A protein surface that mixes nonpolar side chains with charged ones poses a double problem: a binder must cover the former while leaving the latter either solvated or paired. Here that surface is a largely helical site on a helix-turn-helix domain protein from Sphaerochaeta, and the binder is a 63-residue minibinder with two helices. All structures and binding outcomes are computational predictions, not measurements.

Target sequence: METTFWDRLQGLLGIHRITQAELSKELDLSPSYISASIGRGASPRADFAYKVAKYFGVSLKWLISGEDEDAIDAKFAVAIKNDRIMEIAYLLTKCPENVVAMIENFVAYAASNQKTFGK

Starting binder sequence: NNSSGLSGEEEEEEFMRIVLLFLRAVAALVRETQREKGSVSERDFRRIIRIAKAIAKPEYLSQ

Predicted starting complex, target first:
Amino acid sequence: METTFWDRLQGLLGIHRITQAELSKELDLSPSYISASIGRGASPRADFAYKVAKYFGVSLKWLISGEDEDAIDAKFAVAIKNDRIMEIAYLLTKCPENVVAMIENFVAYAASNQKTFGK
Amino acid sequence: NNSSGLSGEEEEEEFMRIVLLFLRAVAALVRETQREKGSVSERDFRRIIRIAKAIAKPEYLSQ
């Protein structure tokens, strides 16, 4: 089962800690533009998709089509297939929202400092 | 070592970056789902993992 443009956008918003309304405003659109588009089940307009790709620095091709969704290098795919990593991901679904938020903040901090983190 | 020139340390850093990005995406999507539905179902979890895998890759490529 493949992700949609809106699924991929929602993932990007999450990891960059930007709301739909904030991105809409950054792209000079109404604050409800993205939520309304998702609610209608609309396909993205080409100009919107281009602005999103440019904003996040991602491939327009990937954003629109999802091509290369599983283009993770085989060695990195082992890390994600690791039972412990997947167990952690599953346990997040069982945590209260405030606990998930705390964990998300810690992971974001670790990612920002990874150059020194493992050394 | 091999002709690639990459050290084991550099590969470990890339693994860490990918894993952290994956977990960030999972956590963010779990929170969003909890806000919208109050819980995360098995189907929601599978969707979240699929999206997180799509995001957690070595690079975002421009066309």

Each design adds substitutions to the incumbent, the best binder so far, and is compared with it. Substitutions are always in the binder.

Mutant: Ile18Val, Leu20Gln, Ala28Arg and Ile51Glu; predicted classification: affinity-reducing. On the first helix, Val18 still meets target Phe76, but Gln20 keeps only Ala111 of the target patch formed by Val107, Ala110 and Ala111. Arg28 trades contact with target Gly14 for a salt bridge to Glu104. On the second helix, Glu51 loses target Thr3 and Asp7, and the binder shifts. Lost nonpolar contact may outweigh the new ion pair.

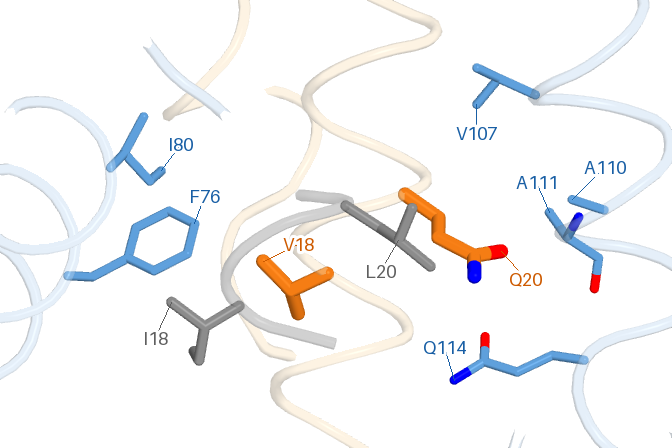
Leu20Gln and Ile18Val near target Phe76, Val107, Ala110 and Ala111, with old side chains gray, new ones orange and target residues blue. The close-ups each come from a single predicted structure, whose polar contacts are dashed; some don't hold up in repeat predictions, and the text doesn't count them.

Val30Asn with Arg47Asn is predicted to be strongly detrimental to binding. In the incumbent, Val30 nestles against target Leu92, Thr93 and Val100, while Arg47 pairs with target Asp7 and hydrogen-bonds to Gln10. The design has no reliable bound arrangement. Burying a polar amide or removing the salt bridge could each be responsible.

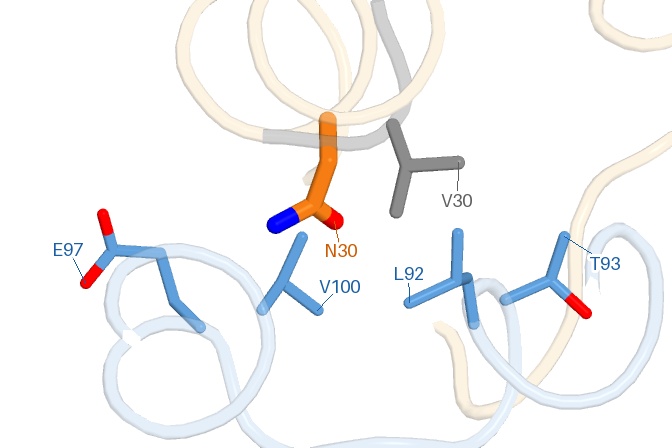
Val30Asn laid onto the earlier pose, beside target Leu92, Thr93, Glu97 and Val100.

Arg31His, placed in the incumbent, shifts computed binding unfavorably. Arg31 lies along target Glu97, Val100 and Ala101 and forms salt bridges with Glu97 and Glu104. Histidine, shorter and mostly uncharged, probably cannot span these acids, and the binder's placement becomes uncertain.

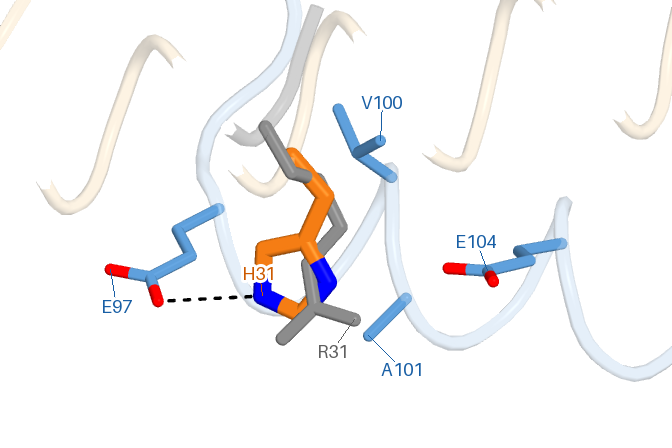
Arg31His with target Glu97, Val100, Ala101 and Glu104.

Expected effect on affinity of Glu14Phe, Leu23Lys, Arg31Ile and Glu32Asp: strongly detrimental. No dependable complex emerges. Glu14 had rested against target Phe76, and Glu32 only grazed target Gln10. The likelier liabilities are Lys23, which brings charge to where leucine met target Ile88, and Ile31, which cannot form salt bridges.

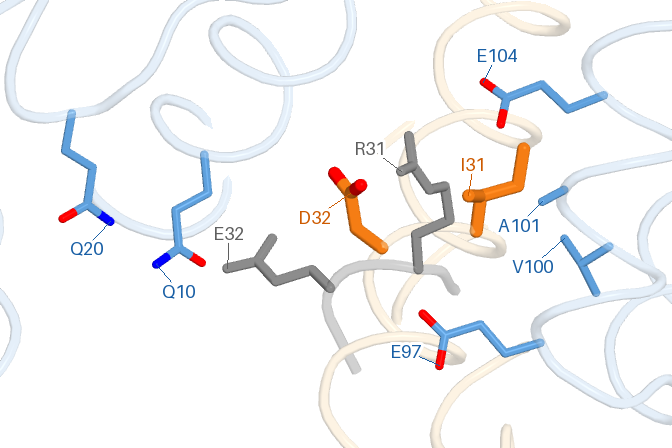
Arg31Ile and Glu32Asp with target Gln10, Glu97, Val100, Ala101 and Glu104.

Mutant: Arg17Leu and Ala28Arg; predicted classification: affinity-enhancing. Binder Arg17 only brushed target Gln114, whereas leucine settles against Ala111. Arg28 pairs with target Glu104 and both touches Ile15 and hydrogen-bonds to its backbone, despite the like charge of the target's own Arg17 nearby. Either substitution may contribute, although the first design shows that Arg28 does not guarantee a gain. This design becomes the incumbent.

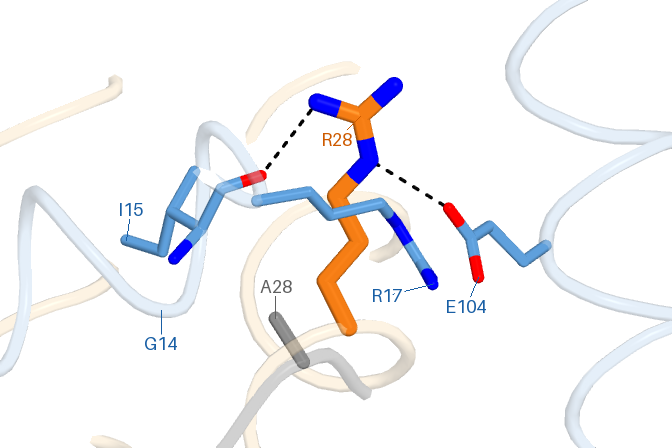
Ala28Arg with target Gly14, Ile15, Arg17 and Glu104.

Ala27Gln with Ala54Ser is likely to be highly detrimental relative to the incumbent. Ala27 sits against target Glu104 and Ala54 against target Trp62, and their replacement leaves no well-defined pose. Glutamine may be too large for the close approach of the helices, or serine too polar beside the indole ring.

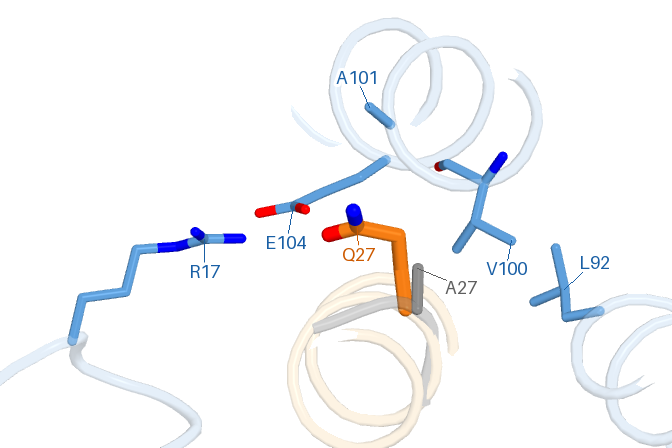
Ala27Gln laid onto the earlier pose, among target Arg17, Leu92, Val100, Ala101 and Glu104.

Leu17Ser and Arg46Tyr together shift predicted binding sharply for the worse. Ser17 gives up target Ala111 and merely skims Gln114, while position 46 has no persistent target contact before or after. The binder moves, and its Arg31 loses the salt bridge to target Glu97. This is consistent with a useful nonpolar contact at position 17, though an indirect effect of Tyr46 remains possible.

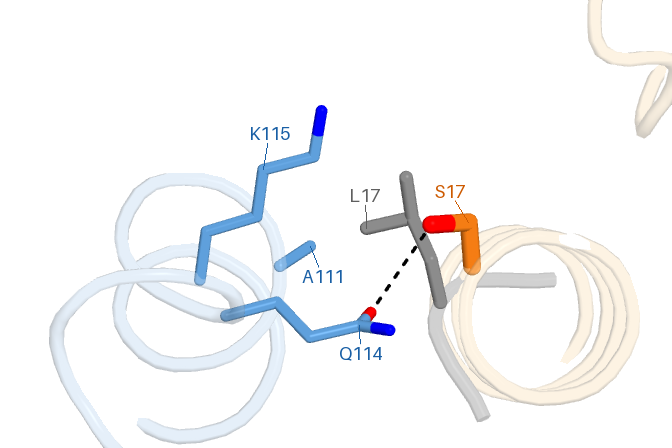
Leu17Ser with target Ala111, Gln114 and Lys115.

Expected effect on affinity of Leu20Phe and Phe45Val: strongly detrimental. Phe20 retains the target contacts of leucine and adds Gln114. On the second helix, Val45 keeps target Tyr90 and Thr93 but no longer reaches Ala89. A cavity left by the missing ring is a plausible cause, but the two substitutions are not tested separately.

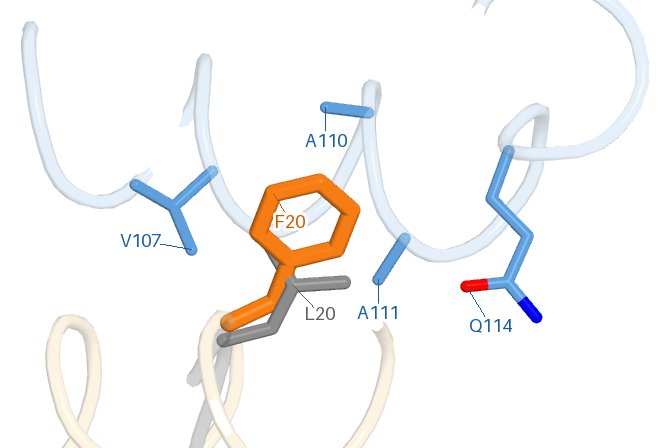
Leu20Phe with target Val107, Ala110, Ala111 and Gln114.

Mutant: Pro58Ala; predicted classification: affinity-enhancing. Near the end of the second helix, Pro58 touched target Phe76, whereas alanine meets target Val58 and Trp62. Binder Glu14 and Ile18 also gain contact with target Lys75. Alanine restores a backbone hydrogen-bond donor and may let the helix seat more comfortably. The substitution is carried forward.

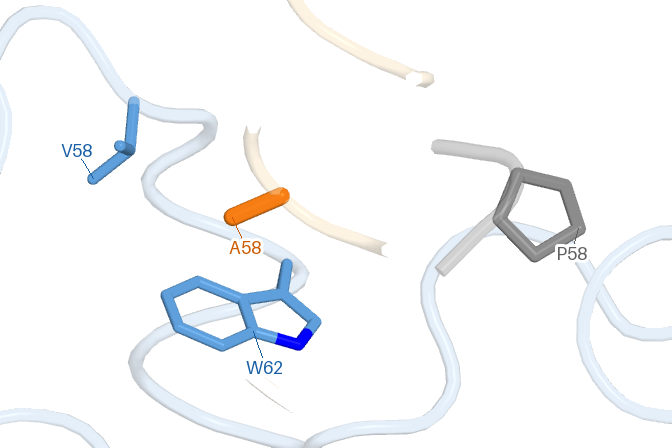
Pro58Ala with target Val58 and Trp62, the old binder laid onto the new pose.

Leu6Asn with Arg31Glu is predicted to be severely detrimental to binding. Position 6, in a loop, stays clear of the target in both forms. Glu31 loses the contacts and salt bridges of arginine and places a negative charge near target Glu104. Together with the histidine and isoleucine designs, this suggests a need for a long cationic side chain here.

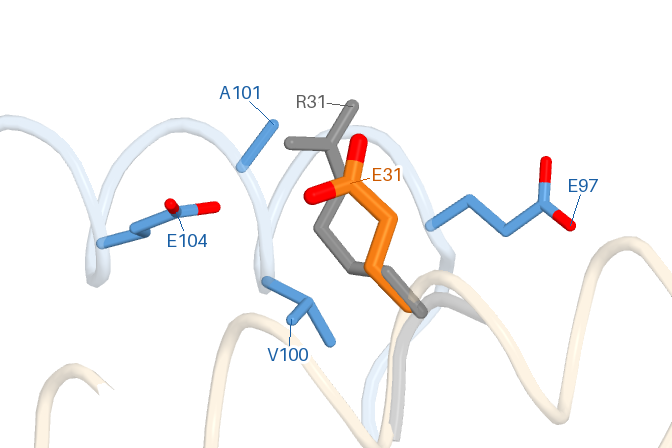
Arg31Glu with target Glu97, Val100, Ala101 and Glu104.

Arg24Lys and Leu61Arg, placed in the incumbent, shift computed binding favorably. Lys24 keeps target Ala108 and adds Val107, presumably through its aliphatic stem. Leu61 lay against target Asp68 and Ile72, but arginine only grazes Ile72. These small changes do not clearly explain the gain. Both substitutions are retained.

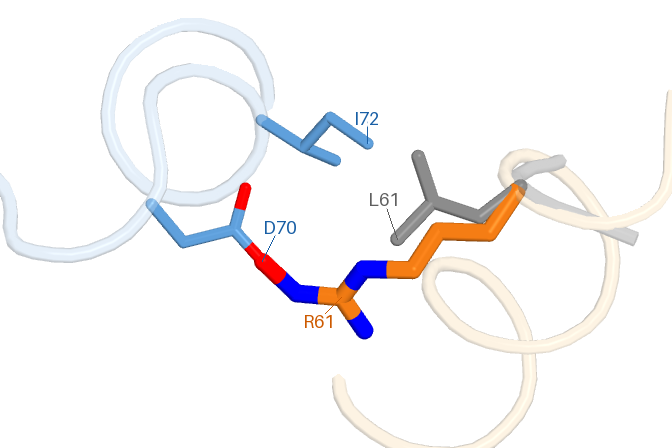
Leu61Arg with target Asp70 and Ile72, the old binder laid onto the new pose.

Expected effect on affinity of Lys53Ser and Ala56Gly: essentially none. Lys53 leaned on target Ile80 and Ala56 on target Phe76; both smaller replacements only brush Phe76. New contacts elsewhere, including binder Phe15 with target Ile85, may compensate. The incumbent stands.

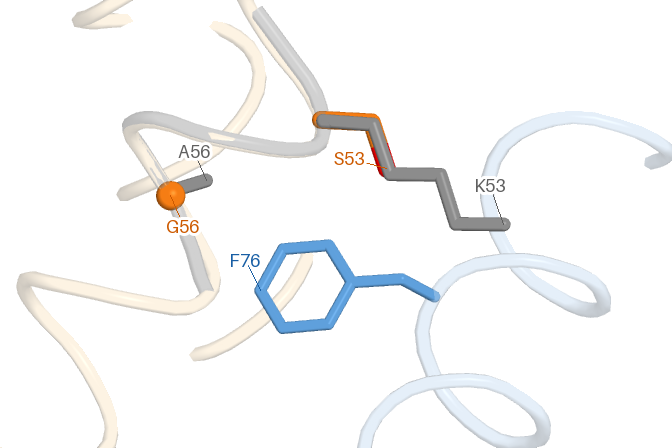
Lys53Ser and Ala56Gly near target Phe76, the old binder laid onto the new pose.

Mutant: Arg61Leu; predicted classification: affinity-neutral. The reversion restores fuller contact with target Ile72 without evident benefit. Position 61 thus appears tolerant, which points to Arg24Lys as the likelier source of the earlier gain. The incumbent keeps Arg61.

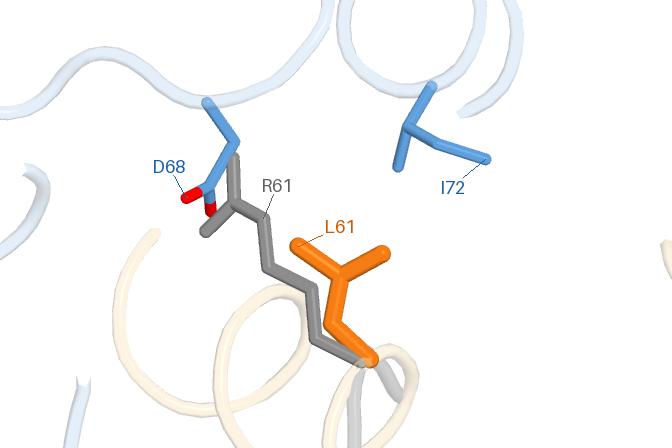
Arg61Leu with target Asp68 and Ile72, the old binder laid onto the new pose.

The combination of Leu20Tyr, Phe22Val, Glu42Phe and Lys57Glu is likely to be beneficial for binding. Tyr20 covers the same target patch as leucine and extends to Gln114, and Phe42 rests against target Tyr90, which glutamate scarcely reached. Val22 exchanges target Ile80, Ile85 and Met86 for Phe76. Glu57 keeps its packing but forfeits a salt bridge to target Asp73 and faces like charges at Asp68, Asp70 and Asp73. The binder repositions, bringing its Leu21, Leu23 and Ile49 against target Ala111, Val107 and Ile80, respectively. Better nonpolar packing may outweigh the repulsion, but no single substitution can be credited. The design becomes the incumbent.

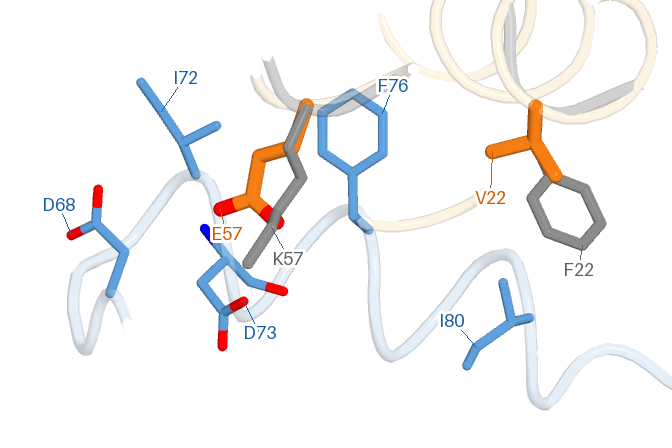
Lys57Glu and Phe22Val with target Asp68, Ile72, Asp73, Phe76 and Ile80, the old binder laid onto the new pose.

Arg50Ile and Gln63Glu leave predicted binding about where it was. Position 50 makes only glancing contact near the target's N-terminus with either side chain, and terminal position 63 makes no lasting contact. Both are probably too peripheral to matter, and neither substitution is adopted.

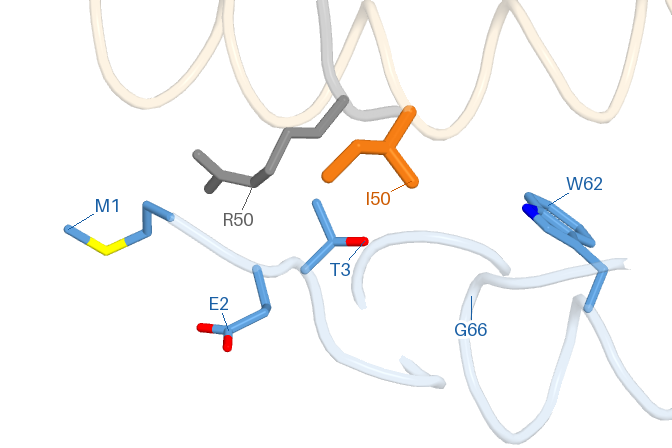
Arg50Ile with target Met1, Glu2, Thr3, Trp62 and Gly66.

Expected effect on affinity of Phe15Tyr and Phe45Lys: strongly detrimental. In the incumbent, Phe15 touches target Ala79, and Phe45 lies across target Ala89, Tyr90 and Thr93. The design cannot be placed with confidence. As with valine, removing the ring at position 45 accompanies a large loss, although the added hydroxyl at position 15 could also contribute.

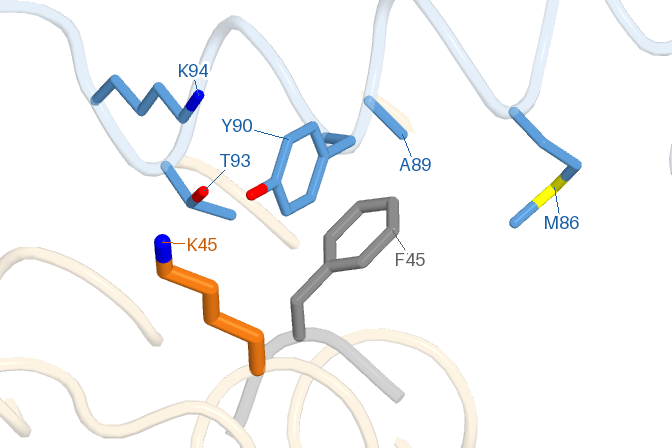
Phe45Lys with target Met86, Ala89, Tyr90, Thr93 and Lys94.

The best design overall carries Arg17Leu, Leu20Tyr, Phe22Val, Arg24Lys, Ala28Arg, Glu42Phe, Lys57Glu, Pro58Ala and Leu61Arg. It is predicted to bind far better than the starting binder, through a confidently modelled interface. There, binder Lys53 pairs with target Asp73 and binder Arg61 with target Asp68 and Asp70, perhaps offsetting the charge of Glu57.

Final binder sequence: NNSSGLSGEEEEEEFMLIVYLVLKAVARLVRETQREKGSVSFRDFRRIIRIAKAIAEAEYRSQ

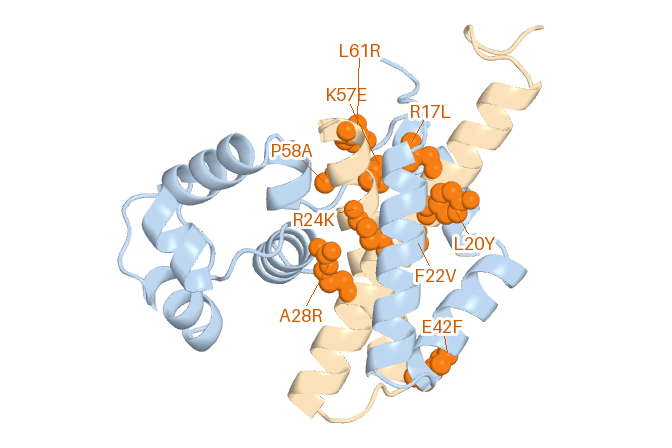
The final complex, with the target pale blue, the binder pale orange and side chains that differ from the start shown as orange spheres.

The predictions favor a first helix that presents a long nonpolar face: leucine at 17 and leucine or tyrosine at 20 toward the target patch from Val107 to Ala111, leucine at 23 toward Ile88, and valine at 30 toward Thr93 and Val100. Lysine appears to suit position 24, and a small residue position 27. The clearest electrostatic preference is for arginine at 31, bridging target Glu97 and Glu104, with Arg28 as a possible further partner for Glu104. On the second helix, the predictions favor phenylalanine at 45 against target Ala89, Tyr90 and Thr93, accommodate another at 42, and prefer alanine to proline at 58. Positions 50, 53, 56, 61 and 63 tolerate the changes tried.

They disfavor short or acidic residues at 31, polar replacements along the nonpolar face, added bulk at 27 and loss of the ring at 45. Only the preferences at 31 and 58 rest directly on single substitutions; the others are inferred from combined changes.